Q: The target is a bacterial coenzyme Q-binding protein COQ10 START domain-containing protein.

Target sequence: MPRIEKSVSVNAPAEKLFEVLQQAESFAQFLPHARNVQVLERTENGVLVEWEVIAPGVGMPVRWKSRHTIDAANHRVTMQPEGDSLVKLNGEWRVEPEGAGSKLAAILDYEANVPPMFASLAQNAVNTIIQDWLNGFKQRAEG

Starting binder: DDEEIFRAAFESAIDFIASFMRAQGDAPFTPEEIRRSLRNLVRAVVKEIREERRRRRRRRRSQ

The predicted pose of the binder on its target:
């Protein structure tokens, strides 16, 4: 099960960046590749979100449901897949103070139910999405 | 053999799209999205097959 660990330095306070990570209703406005992001359910400690993402390099719309759980004490948002989907992302987005700014880290495992000859294509698409999302969250928080 | 590469890529892309549509249920694929996805998948697979064949030829020649 492939793991993605990527991070970016953000010129904004950790609390502001953490707030941006929680605004799922706004994600499609600023996250690249995200065509639609809809909150389906609100819970005491998070949301159930339906993502629709256009896979870079391919152009396929991919839809899945993800439960986002907020861990405010540790400045992290976890993502846990729910239901059937072609791609499943499991793990977290973590915020750490870094000087006067912050650091955003993505620590995710992914599963792509694709034929083996498309495995590299799927891996490349997921890596591109996560890197571009890190940059998207950065730009939104700095903005 | 370009025809063999293209046929394999085309069949794999069709199978993948069919599986994807089944897995997503009410997937909002338009005819244009299907055409675009098929073209891009075939192109990507042909590129990968050709690169793998080049790597194998290079290894055999250096042995």

A: All structures and effects on binding here are computed predictions, plausible guesses rather than measurements.

Q: The first change is V45K, in the binder's second helix. The starting design has no reliable pose, so the valine's contacts are unknown. Would this variant lose grip on the target?

A: Yes, its predicted grip loosens, and the starting design remains the current lead. The variant has no reliable pose either, so contacts cannot explain why lysine fares worse.

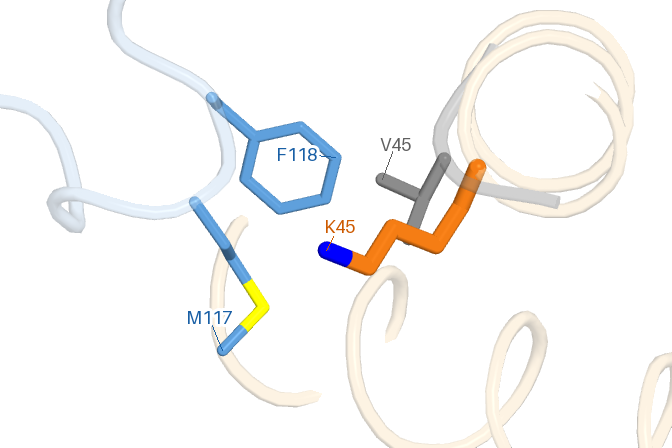
V45K near target M117 and F118, with the old side chain gray, the new one orange and target residues blue. Each close-up shows one of several predicted models, with close polar atoms joined by dashes; a bond that most other predictions lack is treated as absent in the text.

Q: Q24R/I49T adds a charge to the first helix and a small polar residue to the second, again without known contacts. Which binds more strongly, this variant or the current lead?

A: The lead is predicted to. The variant's placement is uncertain, and either change could be responsible.

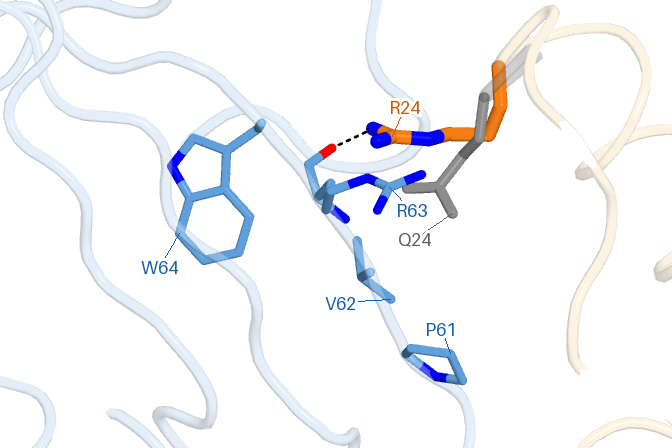
Q24R near target P61, V62, R63 and W64.

Q: P28L/S37M changes the binder's connecting loop and second helix, where neither old residue has known partners. How does binding shift, if at all?

A: It shows no real predicted shift, so the pair is not kept. Binder M37 rests against target M60, while L28 finds no lasting partner. That methionine contact apparently brings no net benefit in this pair.

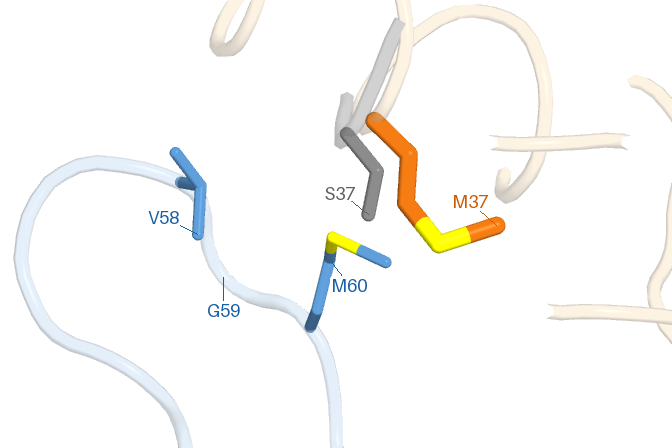
S37M near target V58, G59 and M60.

Q: E48A removes a second-helix charge whose contacts are also unknown. Is it predicted to be an improvement?

A: No, it is roughly equal, and E48 stays. The alanine makes no consistent target contact, and the charge seems to matter little at this stage.

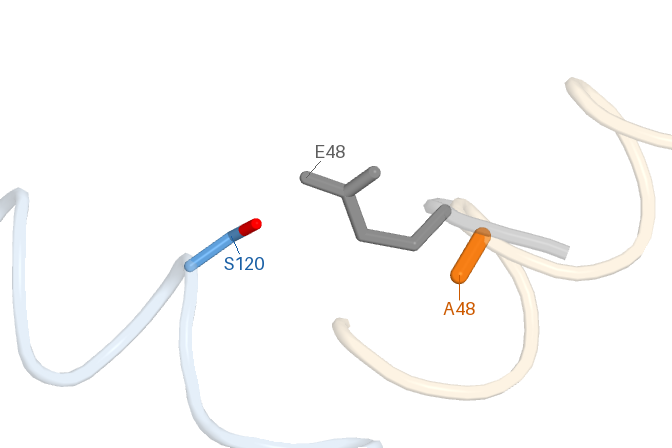
E48A near target S120.

Q: F20Q replaces a first-helix aromatic ring, with no established partners, by a polar amide. Would the binder lose grip?

A: No, its predicted grip tightens, and this becomes the current lead. The binder now has a defined pose, with Q20 against target M60 and L86. A slimmer, flexible side chain may fit these hydrophobic residues better than the ring, while leaving its amide accessible to water.

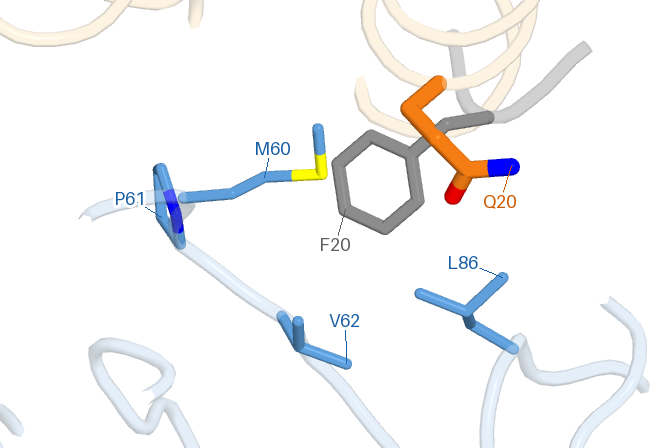
F20Q near target M60, P61, V62 and L86.

Q: In the second helix, binder L41 sits against target V58 and F118. How does L41D rank against the current lead?

A: The lead is predicted to bind far more strongly. The variant loses its defined pose, probably because burying a carboxylate between hydrophobic residues strips away its water without supplying a polar partner.

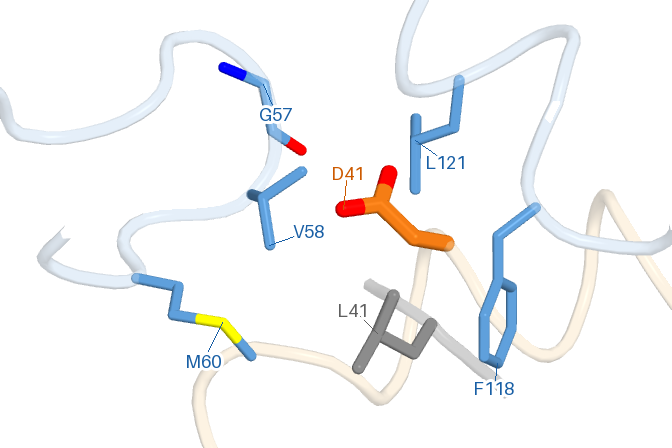
L41D laid onto the earlier design's pose, near target V58, M60, F118 and L121.

Q: Binder R61, near the end of the second helix, has no regular target partner. Does binding shift with R61G?

A: Predicted binding stays about level, and the arginine is retained. Glycine makes no stable contact either, suggesting that this position lies outside the interface.

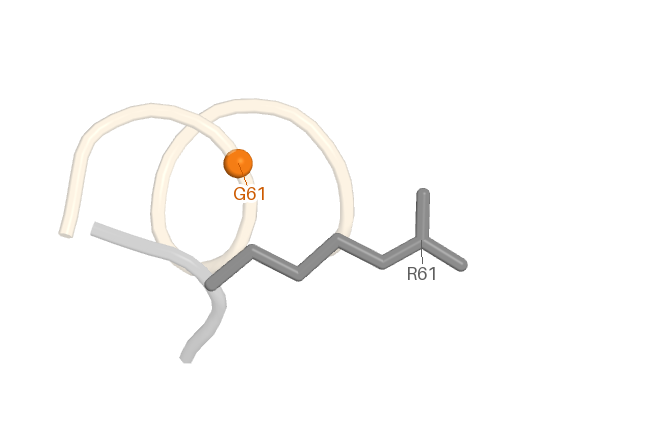
R61G, with the old binder laid onto the new pose and no target residue close enough to draw.

Q: Binder F16, in the first helix, nestles among target M60, L86, V114, P115 and F118. N40, in the second, touches target G57 and V58 and hydrogen-bonds to the V58 backbone. Is F16N/N40L a predicted improvement?

A: No, it is a large step backward, with no dependable pose. It removes both a broad aromatic contact and a hydrogen-bonding amide, and either loss could explain the result.

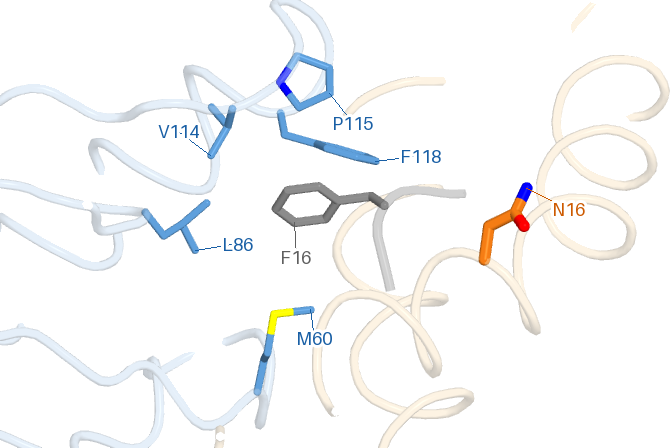
F16N laid onto the earlier design's pose, near target M60, L86, V114, P115 and F118.

Q: Binder I17, in the first helix, only grazes target M60. Would I17H loosen the grip?

A: Yes, the predicted grip loosens greatly, and the pose becomes uncertain. So faint a contact hardly explains that. Perhaps the polar ring disturbs packing between the binder's own helices.

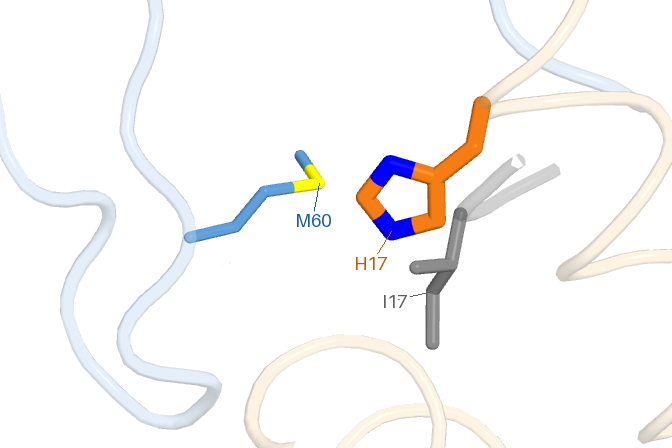
I17H near target M60.

Q: Q20H/L41I alters the binder residues touching target M60 and L86, and V58 and F118, respectively. Which is stronger, variant or lead?

A: The current lead has stronger predicted binding, and the variant cannot be placed reliably. Histidine is more rigid than glutamine, and isoleucine branches closer to the backbone than leucine. Either shape might fit poorly.

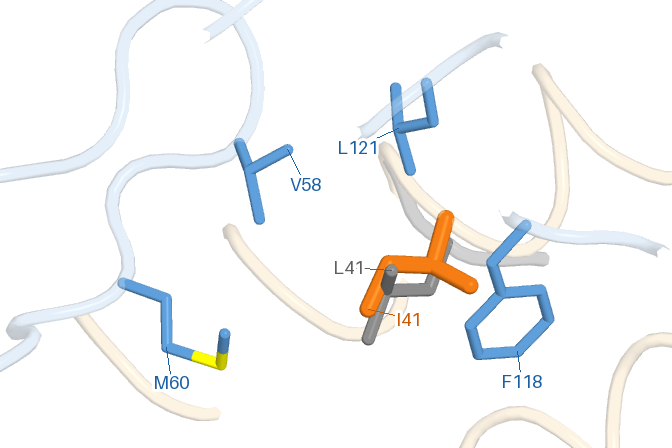
L41I near target V58, M60, F118 and L121.

Q: Binder P28, in the loop, has no lasting contact, while R36, in the second helix, lies against target G59. How does binding shift with P28L/R36V?

A: It shifts sharply upward in the prediction, and both changes join F20Q in the current lead. L28 hydrogen-bonds through its backbone to target R35 and lies against target E52, P61 and R63, while V36 just brushes target V58 and G59. Binder E33 and S37 gain contacts with target I54 and V58, respectively. Binder Q24 loses its bond to the target P61 backbone, and A44 leaves target L121.

Replacing proline may free the loop to settle onto the target. However, P28L gives no gain when paired with S37M, so it cannot take the credit alone.

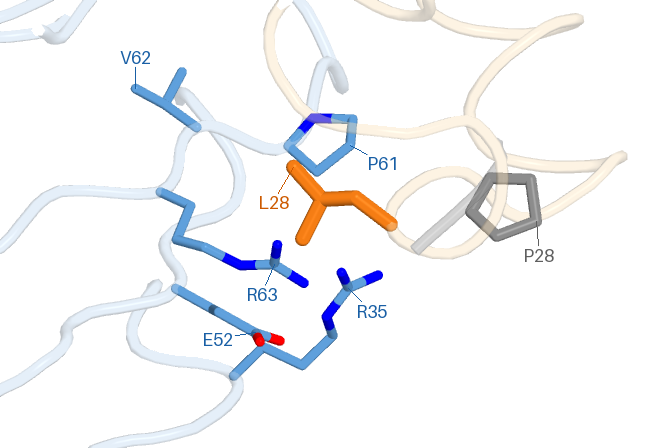
P28L near target R35, E52, P61 and R63.

Q: Binder S37, in the second helix, now touches target V58 and M60. Is S37F expected to improve on the lead?

A: No, it is a major predicted setback, leaving no trustworthy pose. Despite the hydrophobic neighbors, there is probably too little room for a rigid ring. The methionine tolerated in an earlier pair is more flexible.

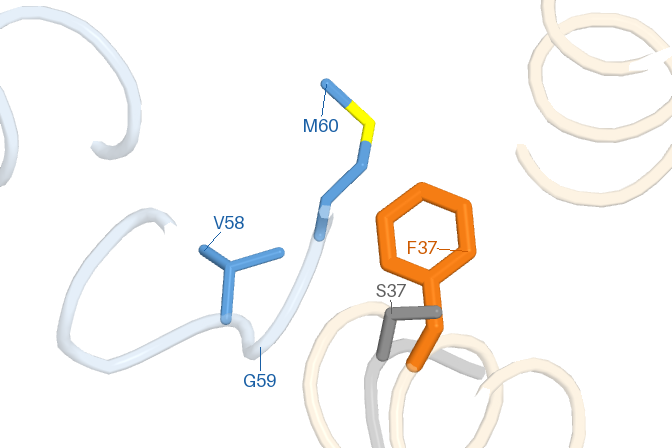
S37F near target V58, G59 and M60.

Q: Binder Q24, in the first helix, hydrogen-bonds with target R63, involving the backbone of each residue. Would Q24L lose grip?

A: Yes, its modelled grip is much looser. L24 only skims target P61 and R63, and binder E33 loses target I54. Leucine's side chain cannot hydrogen-bond, so glutamine's amide may be what holds this region in register.

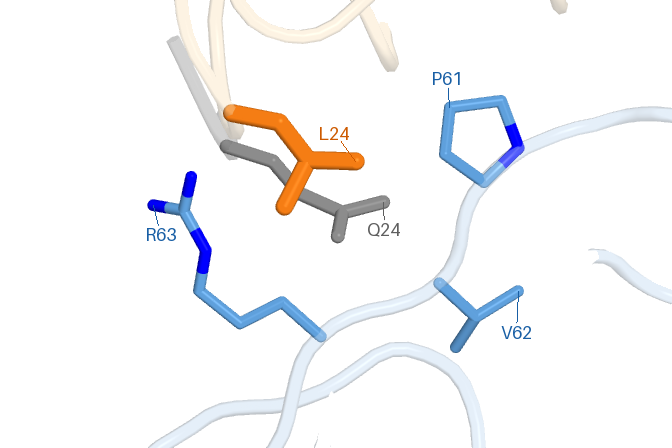
Q24L near target P61, V62 and R63.

Q: F16D alone replaces the binder ring lying among target M60, L86, V114, P115 and F118. How does it rank?

A: The current lead is far stronger in the prediction, and the variant has no settled pose. This hydrophobic patch seems to need a large nonpolar partner, which also fits the result for F16N/N40L.

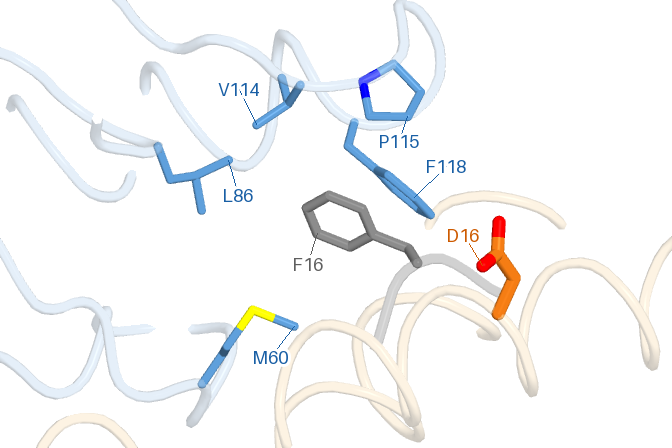
F16D laid onto the earlier design's pose, near target M60, L86, V114, P115 and F118.

Q: Binder V45, in the second helix, now contacts target M117 and F118. Which way, if any, does V45A move binding?

A: Predicted binding moves upward, and V45A enters the current lead. A45 keeps the F118 contact but gives up M117. Alanine favors helices more than valine does and may allow a closer fit. A preference for something small and nonpolar would also account for lysine's poorer showing.

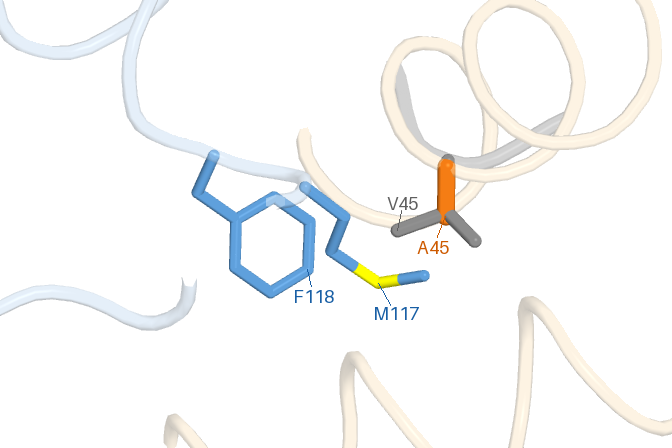
V45A near target M117 and F118.

Q: I17V shortens the binder isoleucine that lightly touches target M60. Is that a predicted improvement?

A: No, it is about equal, so I17 stays. Valine has no persistent target contact, suggesting that the touch on M60 is dispensable and a branched hydrophobic side chain is enough.

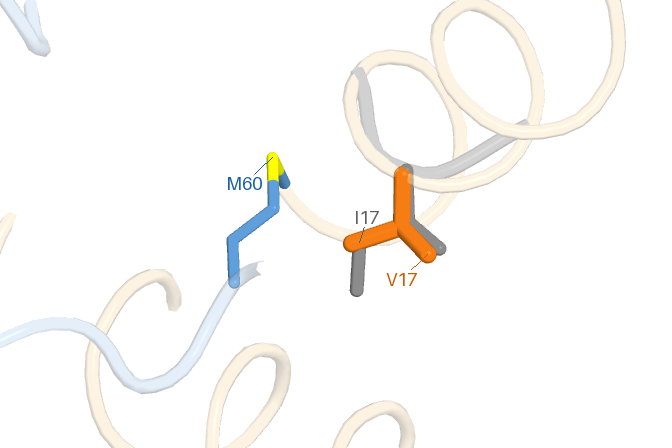
I17V near target M60.

Q: In the first helix, binder A13 just reaches target F118, and Q20 rests on target M60 and L86. Would A13I/Q20F lose grip?

A: Yes, its predicted grip weakens greatly. I13 presses against F118, and F20 still meets M60 and L86. Binder A9, A23 and A44 even gain contacts with target M117, L86 and F118, respectively. But binder F16 loses target L86, and S37 and L41 both lose target V58.

The added bulk may tilt the binder away from more valuable contacts. Neither change is isolated here, although the earlier gain from F20Q makes the restored ring a suspect.

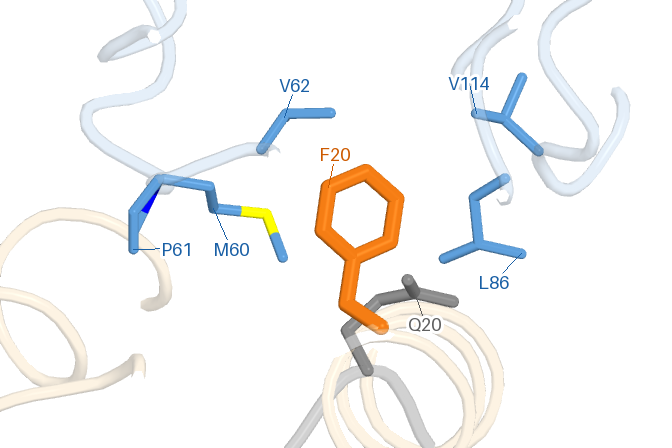
Q20F near target M60, P61, V62, L86 and V114.

Q: I17R puts a long, charged side chain where the binder's isoleucine grazes target M60. Which binds more strongly, variant or lead?

A: The current lead does, according to the prediction. R17 finds no regular partner, and binder S37 loses target V58. With valine tolerated and histidine also unfavorable, this position may support the interface indirectly through compact hydrophobic packing.

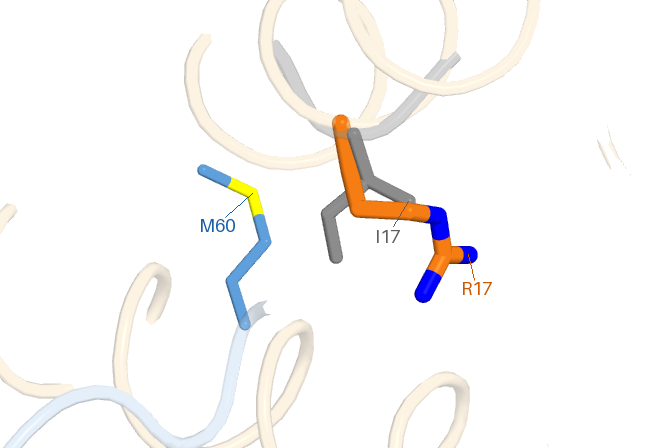
I17R near target M60.

Q: Which design is best overall?

A: The one carrying F20Q/P28L/R36V/V45A. It has a confidently modelled interface and is predicted to bind far better than the start.

Final sequence: DDEEIFRAAFESAIDFIASQMRAQGDALFTPEEIRVSLRNLVRAAVKEIREERRRRRRRRRSQ

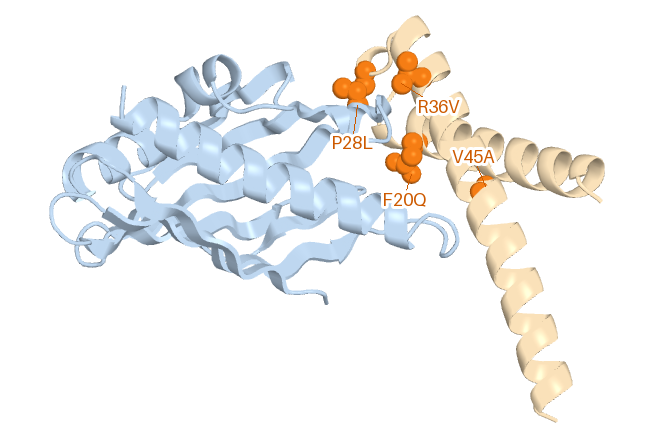
The whole final complex, with the target pale blue, the binder pale orange and side chains that differ from the start as orange spheres.

Q: What does this target want from a binder?

A: The predictions favor closely fitted hydrophobic packing bordered by hydrogen bonds. At the center, the binder's aromatic F16 covers target M60, L86, V114, P115 and F118, and its L41 meets target V58 and F118. Around them, modest size is favored: glutamine at binder position 20, serine at 37 and alanine at 45, with isoleucine or valine at 17.

Amides suit the edges, where binder Q24 bonds with target R63 and binder N40 with the backbone of target G57 and V58, though N40 is never changed alone. Leucine at binder position 28, favored together with valine at 36, reaches target R35, E52, P61 and R63.

Other modelled contacts are of less certain value. Binder F29 lies on target M60 and P61, binder E33 forms a salt bridge with target R35, and binder S12, E48 and I49 surround target M117.

The predictions disfavor aspartate at binder positions 16 and 41, lysine at 45, histidine or arginine at 17, leucine at 24, phenylalanine at 37, and added bulk at 13 and 20 together. Even on this hydrophobic surface, fit appears to count for more than extra hydrophobic mass.